Student: What is the target?

Tutor: A SixA phosphatase family protein from Ignavibacterium sp., possibly just one domain of it. The binder is a nanobody.

Student: These are the sequences, each numbered sequentially rather than by an antibody scheme.

Target: MRQLILVRHAKSSWDNPELNDFYRPLNKRGKRDAPFMANLLAEKNVIPELILASPAVRTKLTAIEFARKFGIAESEIIWNDKLYLASSAKLLKFIVDVDQKFKSIMLVGHNPGLTDLQNFLCNEEIDNIPTCGIVCMRTQKDWKSITAKDFELDFFEYPKKYFKKS

Starting nanobody: QVQLQESGGGLVQAGGSLRLSCAASGSVSGIESVTWYRQAPGKQREWVATMYVNGEIEYASSVEGRFTLSRDNAKNTVYLQMNSLKPEDTAVYYCNLWIRDERYWGQGTQVTVSS

Structure prediction before any mutation:
Amino acid sequence: MRQLILVRHAKSSWDNPELNDFYRPLNKRGKRDAPFMANLLAEKNVIPELILASPAVRTKLTAIEFARKFGIAESEIIWNDKLYLASSAKLLKFIVDVDQKFKSIMLVGHNPGLTDLQNFLCNEEIDNIPTCGIVCMRTQKDWKSITAKDFELDFFEYPKKYFKKS
Amino acid sequence: QVQLQESGGGLVQAGGSLRLSCAASGSVSGIESVTWYRQAPGKQREWVATMYVNGEIEYASSVEGRFTLSRDNAKNTVYLQMNSLKPEDTAVYYCNLWIRDERYWGQGTQVTVSS
Repeated sequence: MRQLILVRHAKSSWDNPELNDFYRPLNKRGKRDAPFMANLLAEKNVIPELILASPAVRTKLTAIEFARKFGIAESEIIWNDKLYLASSAKLLKFIVDVDQKFKSIMLVGHNPGLTDLQNFLCNEEIDNIPTCGIVCMRTQKDWKSITAKDFELDFFEYPKKYFKKS
Repeated sequence: QVQLQESGGGLVQAGGSLRLSCAASGSVSGIESVTWYRQAPGKQREWVATMYVNGEIEYASSVEGRFTLSRDNAKNTVYLQMNSLKPEDTAVYYCNLWIRDERYWGQGTQVTVSS
């Protein structure tokens, strides 16, 4: 059994319009949501063996909050520039090349690639993975053998389920 | 607040061409990506092509070499040029935008390819 956890970065700030997109940080809501959603996964006993993340500031800050809650050192997170704004096809190439020893991996990234990847791999479709949204899916196939509709949806969690009035 | 208007759909014979437009109006600062999807009756929505904020463009393998994305920044409009159309390209085509971490959909435009 293999577990794939997709996490879209937490809500980012648009306060500085001159800042390059790569460097946009989390806003106040994102800073609230990231540790909250990380704790939610820890309470579900859903802890990845490997974290792959885009190095953009908003995805980096999100991945660090998840790693901290899991007891994973920041130095153990795998950063790769090619994950920045990656399409679902590029994301899939990374996933199929994951070392087979890992049974559970987390990918912290961006839309549309994350939402499109989930809808390609999973037997259920999601219209939008919101910021700090988490999609957890399972398959009986090896990473190198995965293709369309090979995953079953385990759960889909996001901040608005828990903060509807804020 | 943000509205998308697709246009350029219609009926065309196999081998023909169409040019779809997706025009955005309203508060359109902070566009992260523009994506075209298509959906044929009774089928799942299929990704067609994406233009990213960094200028990169990707195409689905089923349309690569036949379809071309381009943009006109002055008009806030993205175009999908569709050449060498096949009956299997028949679908409703949807423009989709991510702006400031939110997703916006157009209403769709019908493309029908007949022989």

Where is the site?

Tutor: Largely on target loops, around W14, L85 and D127, and on neighbouring helices carrying P112 and D116. Every structure and every effect on binding here comes from prediction, not measurement. Each trial is compared with the reference, the best design so far.

Student: What does R103N do to the starting nanobody?

Tutor: It is predicted to be harmful. In CDR3, R103 hydrogen-bonds to the backbone of target D127. With the shorter, neutral asparagine, the nanobody cannot be placed reliably, so arginine's reach or charge may matter here. R103 stays.

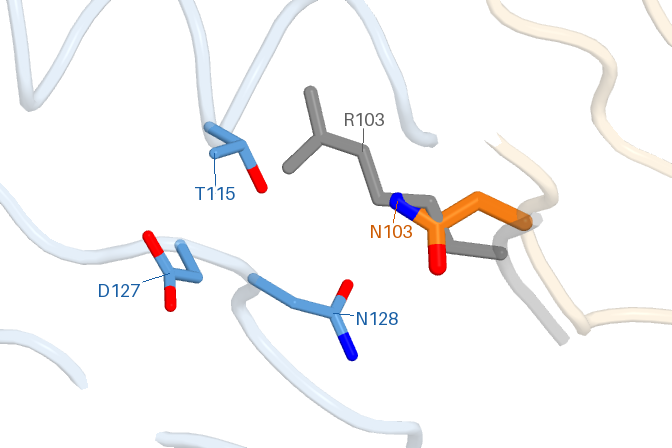
R103N near target T115, D127 and N128, with the old side chain in gray, the new in orange and target residues in blue. In every panel, a dashed line is a polar contact in that particular model; the discussion ignores those that don't recur across predictions.

Student: And S33A, in CDR1?

Tutor: That is predicted to be helpful. Serine only grazes target P112, whereas alanine rests against it, as binder T50 now does too. A methyl group probably suits the nonpolar proline ring better than a hydroxyl. Elsewhere, binder E32 trades its salt bridge with target R24 for one with R8. This becomes the reference.

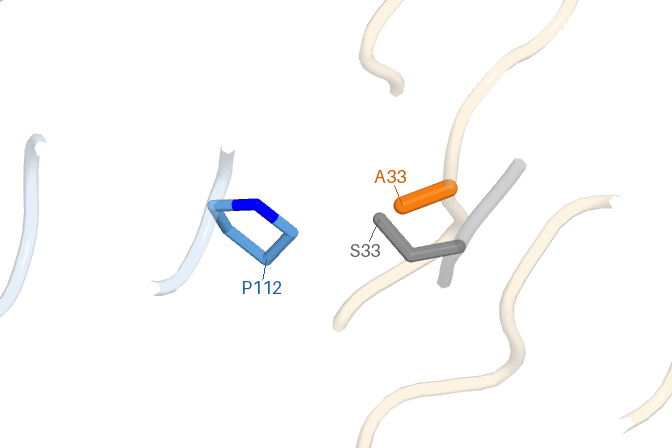
S33A beside target P112.

Student: What about Y52F, in CDR2?

Tutor: Helpful, by prediction. Tyrosine lies against target L85 and P112 and hydrogen-bonds to the L85 backbone. Phenylalanine gives up that bond but extends its packing to A86 and S87, while binder E58 regains a hydrogen bond to target S87. The ring's fit seems to count for more than the hydroxyl. F52 joins A33 in the reference.

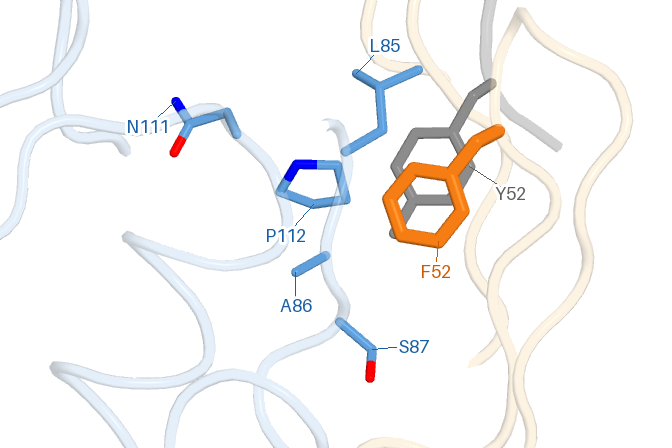
Y52F with target L85, A86, S87, N111 and P112.

Student: How does D101L fare?

Tutor: It is predicted to be very harmful. This CDR3 aspartate forms salt bridges with target R8 and K11 and hydrogen bonds with N128 and T131. Leucine merely brushes K11 and N128, and binder R103 and W105 lose their bonds to target D127. A greasy side chain likely leaves this polar patch without a partner. D101 is kept.

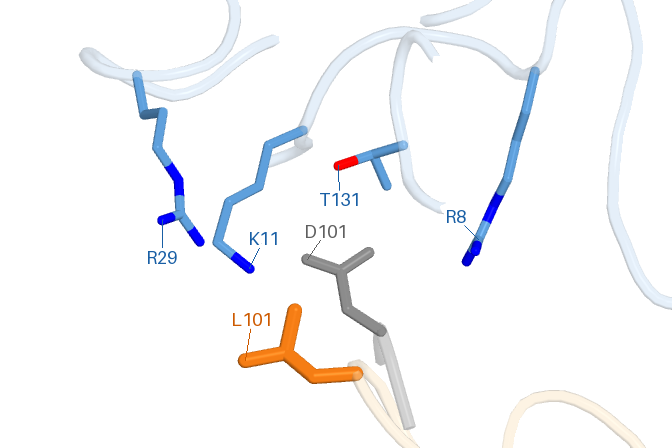
D101L among target R8, K11, R29 and T131.

Student: What comes of G30N+F52L+D101E?

Tutor: Together they are predicted to be strongly harmful. G30 in CDR1 skims target W14, but asparagine finds no lasting contact. L52 only grazes the patch that phenylalanine covers. E101 leaves target K11 and T131 for H9, S12, W14 and R24. Looser packing at 52 is a plausible cause, but none of the substitutions is isolated, and none is kept.

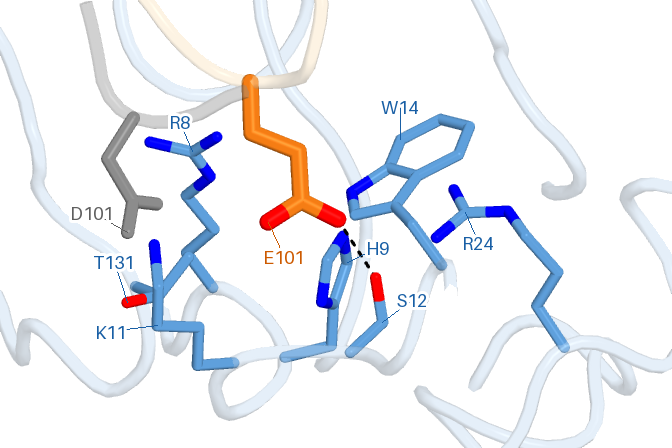
D101E with target R8, H9, K11, S12, W14, R24 and T131.

Student: And E32Y+W98K?

Tutor: The prediction is very harmful, with no trustworthy binding pose. In the reference, E32 of CDR1 pairs with target R8 and R24, while W98 of CDR3 lies on target N111, P112 and T115. The pair removes an acid facing arginines and swaps a broad ring for a flexible, charged chain. Either could be responsible, and the reference stands.

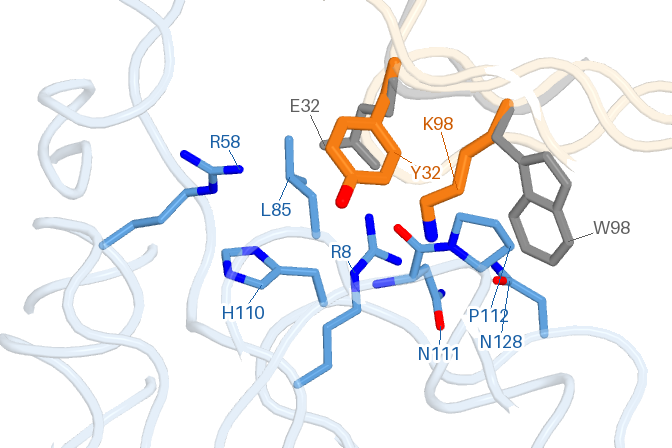
E32Y+W98K laid onto the earlier design's pose, with target R8, R58, L85, H110, N111, P112 and N128.

Student: What happens with E32N+V53I+R100Y?

Tutor: This set is predicted to be markedly harmful. N32 loses glutamate's salt bridges and only skirts target L85, N111 and P112. In CDR2, I53 loses valine's contact with target D21. In CDR3, Y100 touches target W14 and D21 but lacks the backbone hydrogen bond that R100 makes to target R8. Losing those links to R8 may be the common problem. Nothing is carried forward.

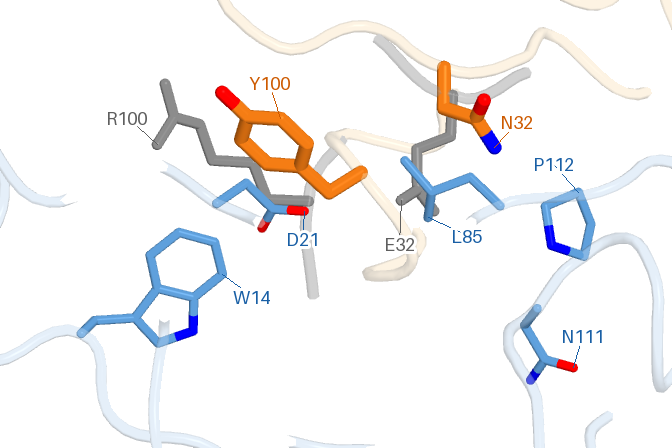
E32N+R100Y, with the old binder laid onto the new pose, near target W14, D21, L85, N111 and P112.

Student: What about T50R+R100Y?

Tutor: It is predicted to be severely harmful, and the pose becomes uncertain. T50 in CDR2 only just reaches target P112, and a long, charged arginine may fit poorly there. R100, which contacts target R8 and W14, is also replaced. Tyrosine at 100 has now appeared in two poor variants, but never alone, so its share is unknown. The reference is unchanged.

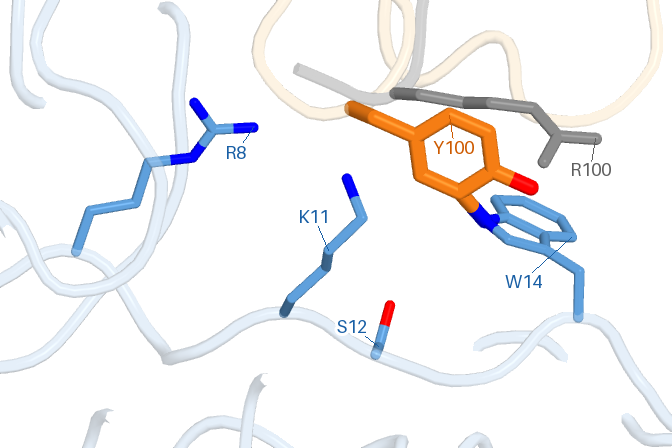
R100Y near target R8, K11, S12 and W14.

Student: And R100P+D101E?

Tutor: This pair is predicted to be helpful. Proline retains both the backbone hydrogen bond to target R8 and the packing on W14, so neither requires arginine's side chain. E101 keeps the K11 salt bridge and T131 hydrogen bond, though it loses aspartate's links to R8 and N128. Binder T35 also settles on target P112. Proline may steady the loop, but the credit cannot be divided. Both enter the reference, and evidently D101E is not harmful in every setting.

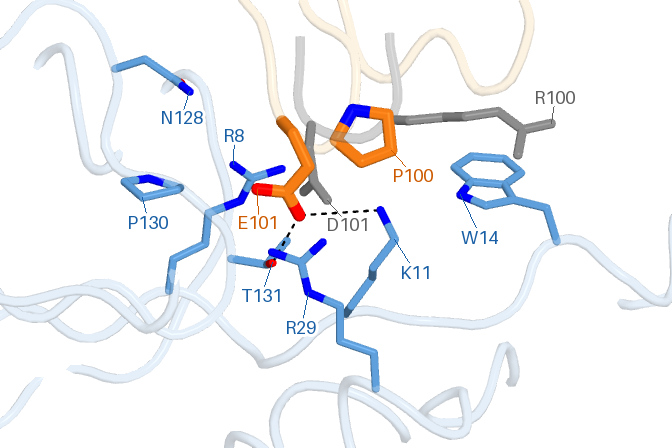
R100P+D101E with target R8, K11, W14, R29, N128, P130 and T131.

Student: What does V53R do?

Tutor: A strongly harmful effect is predicted. Valine sits against target D21. Arginine lies on W14 instead, close to the like charge of target R24 and without pairing with D21. The binder's T35 contact with target P112 and R103 salt bridge with target D127 also disappear. A positive charge lacking an acidic partner may be the cost. The reference keeps V53.

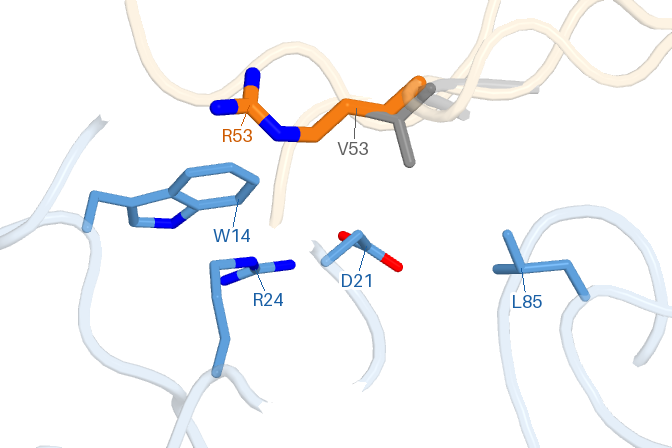
V53R near target W14, D21, R24 and L85.

Student: How about E32V+N54Y+P100I?

Tutor: That combination is predicted to be very harmful and yields no dependable pose. It replaces E32, which pairs with target R8; N54 in CDR2, which touches target L85; and P100, which contacts target R8 and W14. Every variant so far that removes the acid at 32 fares badly, though always alongside other substitutions. These are all dropped.

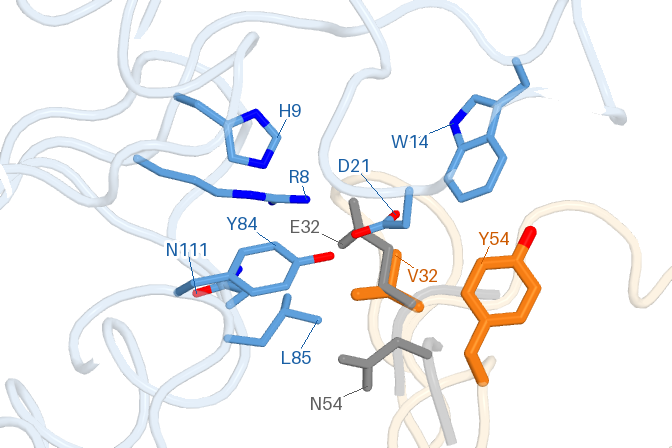
E32V+N54Y laid onto the earlier design's pose, with target R8, H9, W14, D21, Y84, L85 and N111.

Student: What is the result of G30Y+V53R+E56S?

Tutor: It is predicted to be helpful. Tyrosine packs against target W14, which glycine hardly reaches. R53 also lies on W14, and this time forms a salt bridge with target D21. Position 56, in CDR2, has no stable contact before or after. All three go into the reference.

R53 is still near target R24, so that repulsion alone cannot explain its earlier showing. Its new neighbours may help it reach D21, but Y30 and S56 are not separated here.

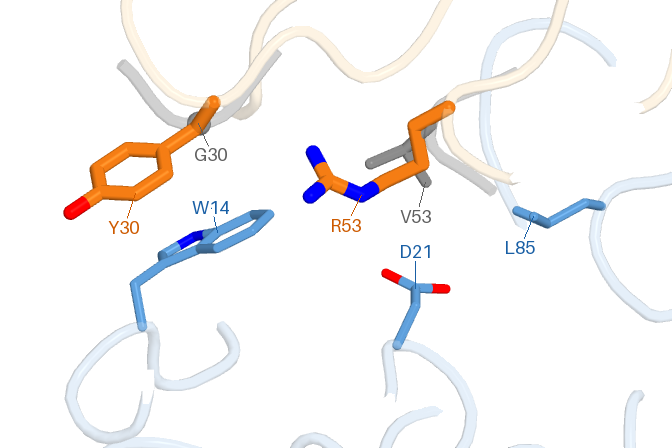
G30Y+V53R with target W14, D21 and L85.

Student: And W98V?

Tutor: Very harmful, according to the prediction. Valine still touches target N111 and P112 but no longer reaches T115. Binder A33 and T35 come off P112, and framework R45 loses its salt bridge to target E125. New contacts from binder N54 and I99 do not compensate. Tryptophan's bulk probably supports the surrounding packing, so it stays.

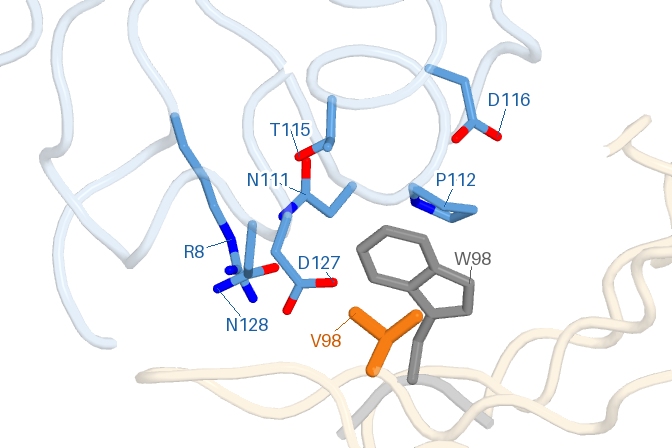
W98V with target R8, N111, P112, T115, D116, D127 and N128.

Student: What about E101Q?

Tutor: It is predicted to be harmless, with no real gain either. Glutamine loses the salt bridge to target K11, keeps a hydrogen bond to T131 and adds one from its backbone to N128. Set beside D101L, this suggests that hydrogen bonding matters more here than negative charge. The reference retains E101.

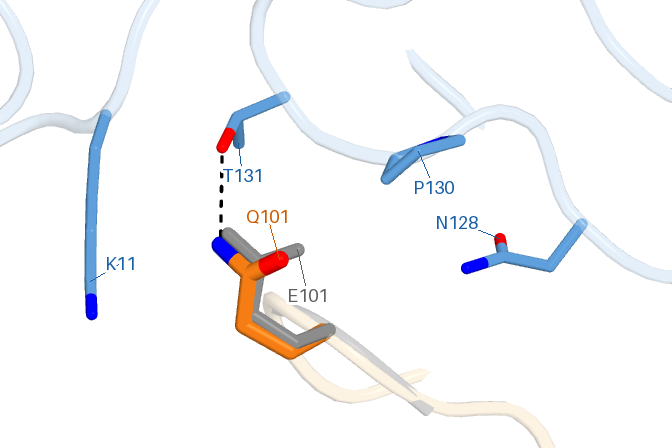
E101Q with target K11, N128, P130 and T131.

Student: And Y30G+F52P+E101K?

Tutor: These are predicted to be heavily harmful. G30 loses target W14, and P52 loses target L85, A86 and P112. K101 gives up target K11 and T131, making just a backbone hydrogen bond to N128. Losing the aromatic rings and putting a positive charge in a basic region could each contribute. The reference stays.

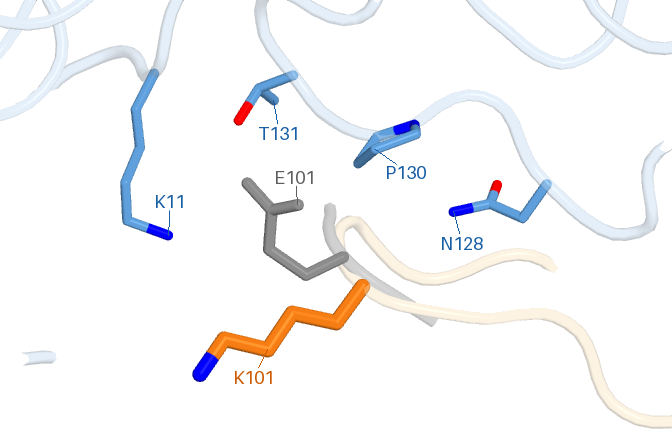
E101K with target K11, N128, P130 and T131.

Student: Which design comes out best overall?

Tutor: The one carrying G30Y+S33A+Y52F+V53R+E56S+R100P+D101E. It is predicted to bind far better than the start, with a confidently modelled interface.

Final nanobody: QVQLQESGGGLVQAGGSLRLSCAASGSVSYIEAVTWYRQAPGKQREWVATMFRNGSIEYASSVEGRFTLSRDNAKNTVYLQMNSLKPEDTAVYYCNLWIPEERYWGQGTQVTVSS

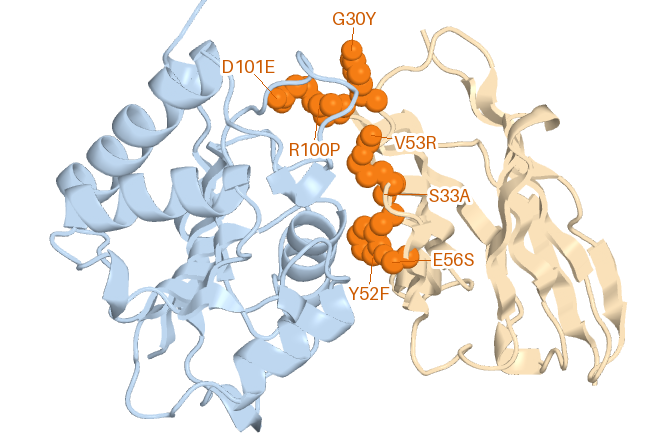
The whole final complex, with the target pale blue, the binder pale orange and side chains that differ from the start as orange spheres.

Student: So what does this target want from a binder?

Tutor: The predictions favor nonpolar packing around target P112 and L85, using a small alanine at binder position 33, phenylalanine at 52 and a large tryptophan at 98. Around it they favor polar partners: a hydrogen-bonding side chain such as glutamate or glutamine at 101 for target T131, and arginine at 103 for target D127. An acid at 32 facing target R8 also looks valuable, though it is never tested alone.

Near target W14, they favor Y30, R53 and P100, each supported only in combination, with R53 paired to target D21. Framework Y37 on target D116 and CDR2 E58 on target S87 and K90 also contribute contacts, but are never varied.

They argue against leucine at 101, shrinking W98 to valine, replacing R103 with asparagine, and arginine at 53 without an acidic partner. More tentatively, they discourage losing the ring at 52 or the charge at 32.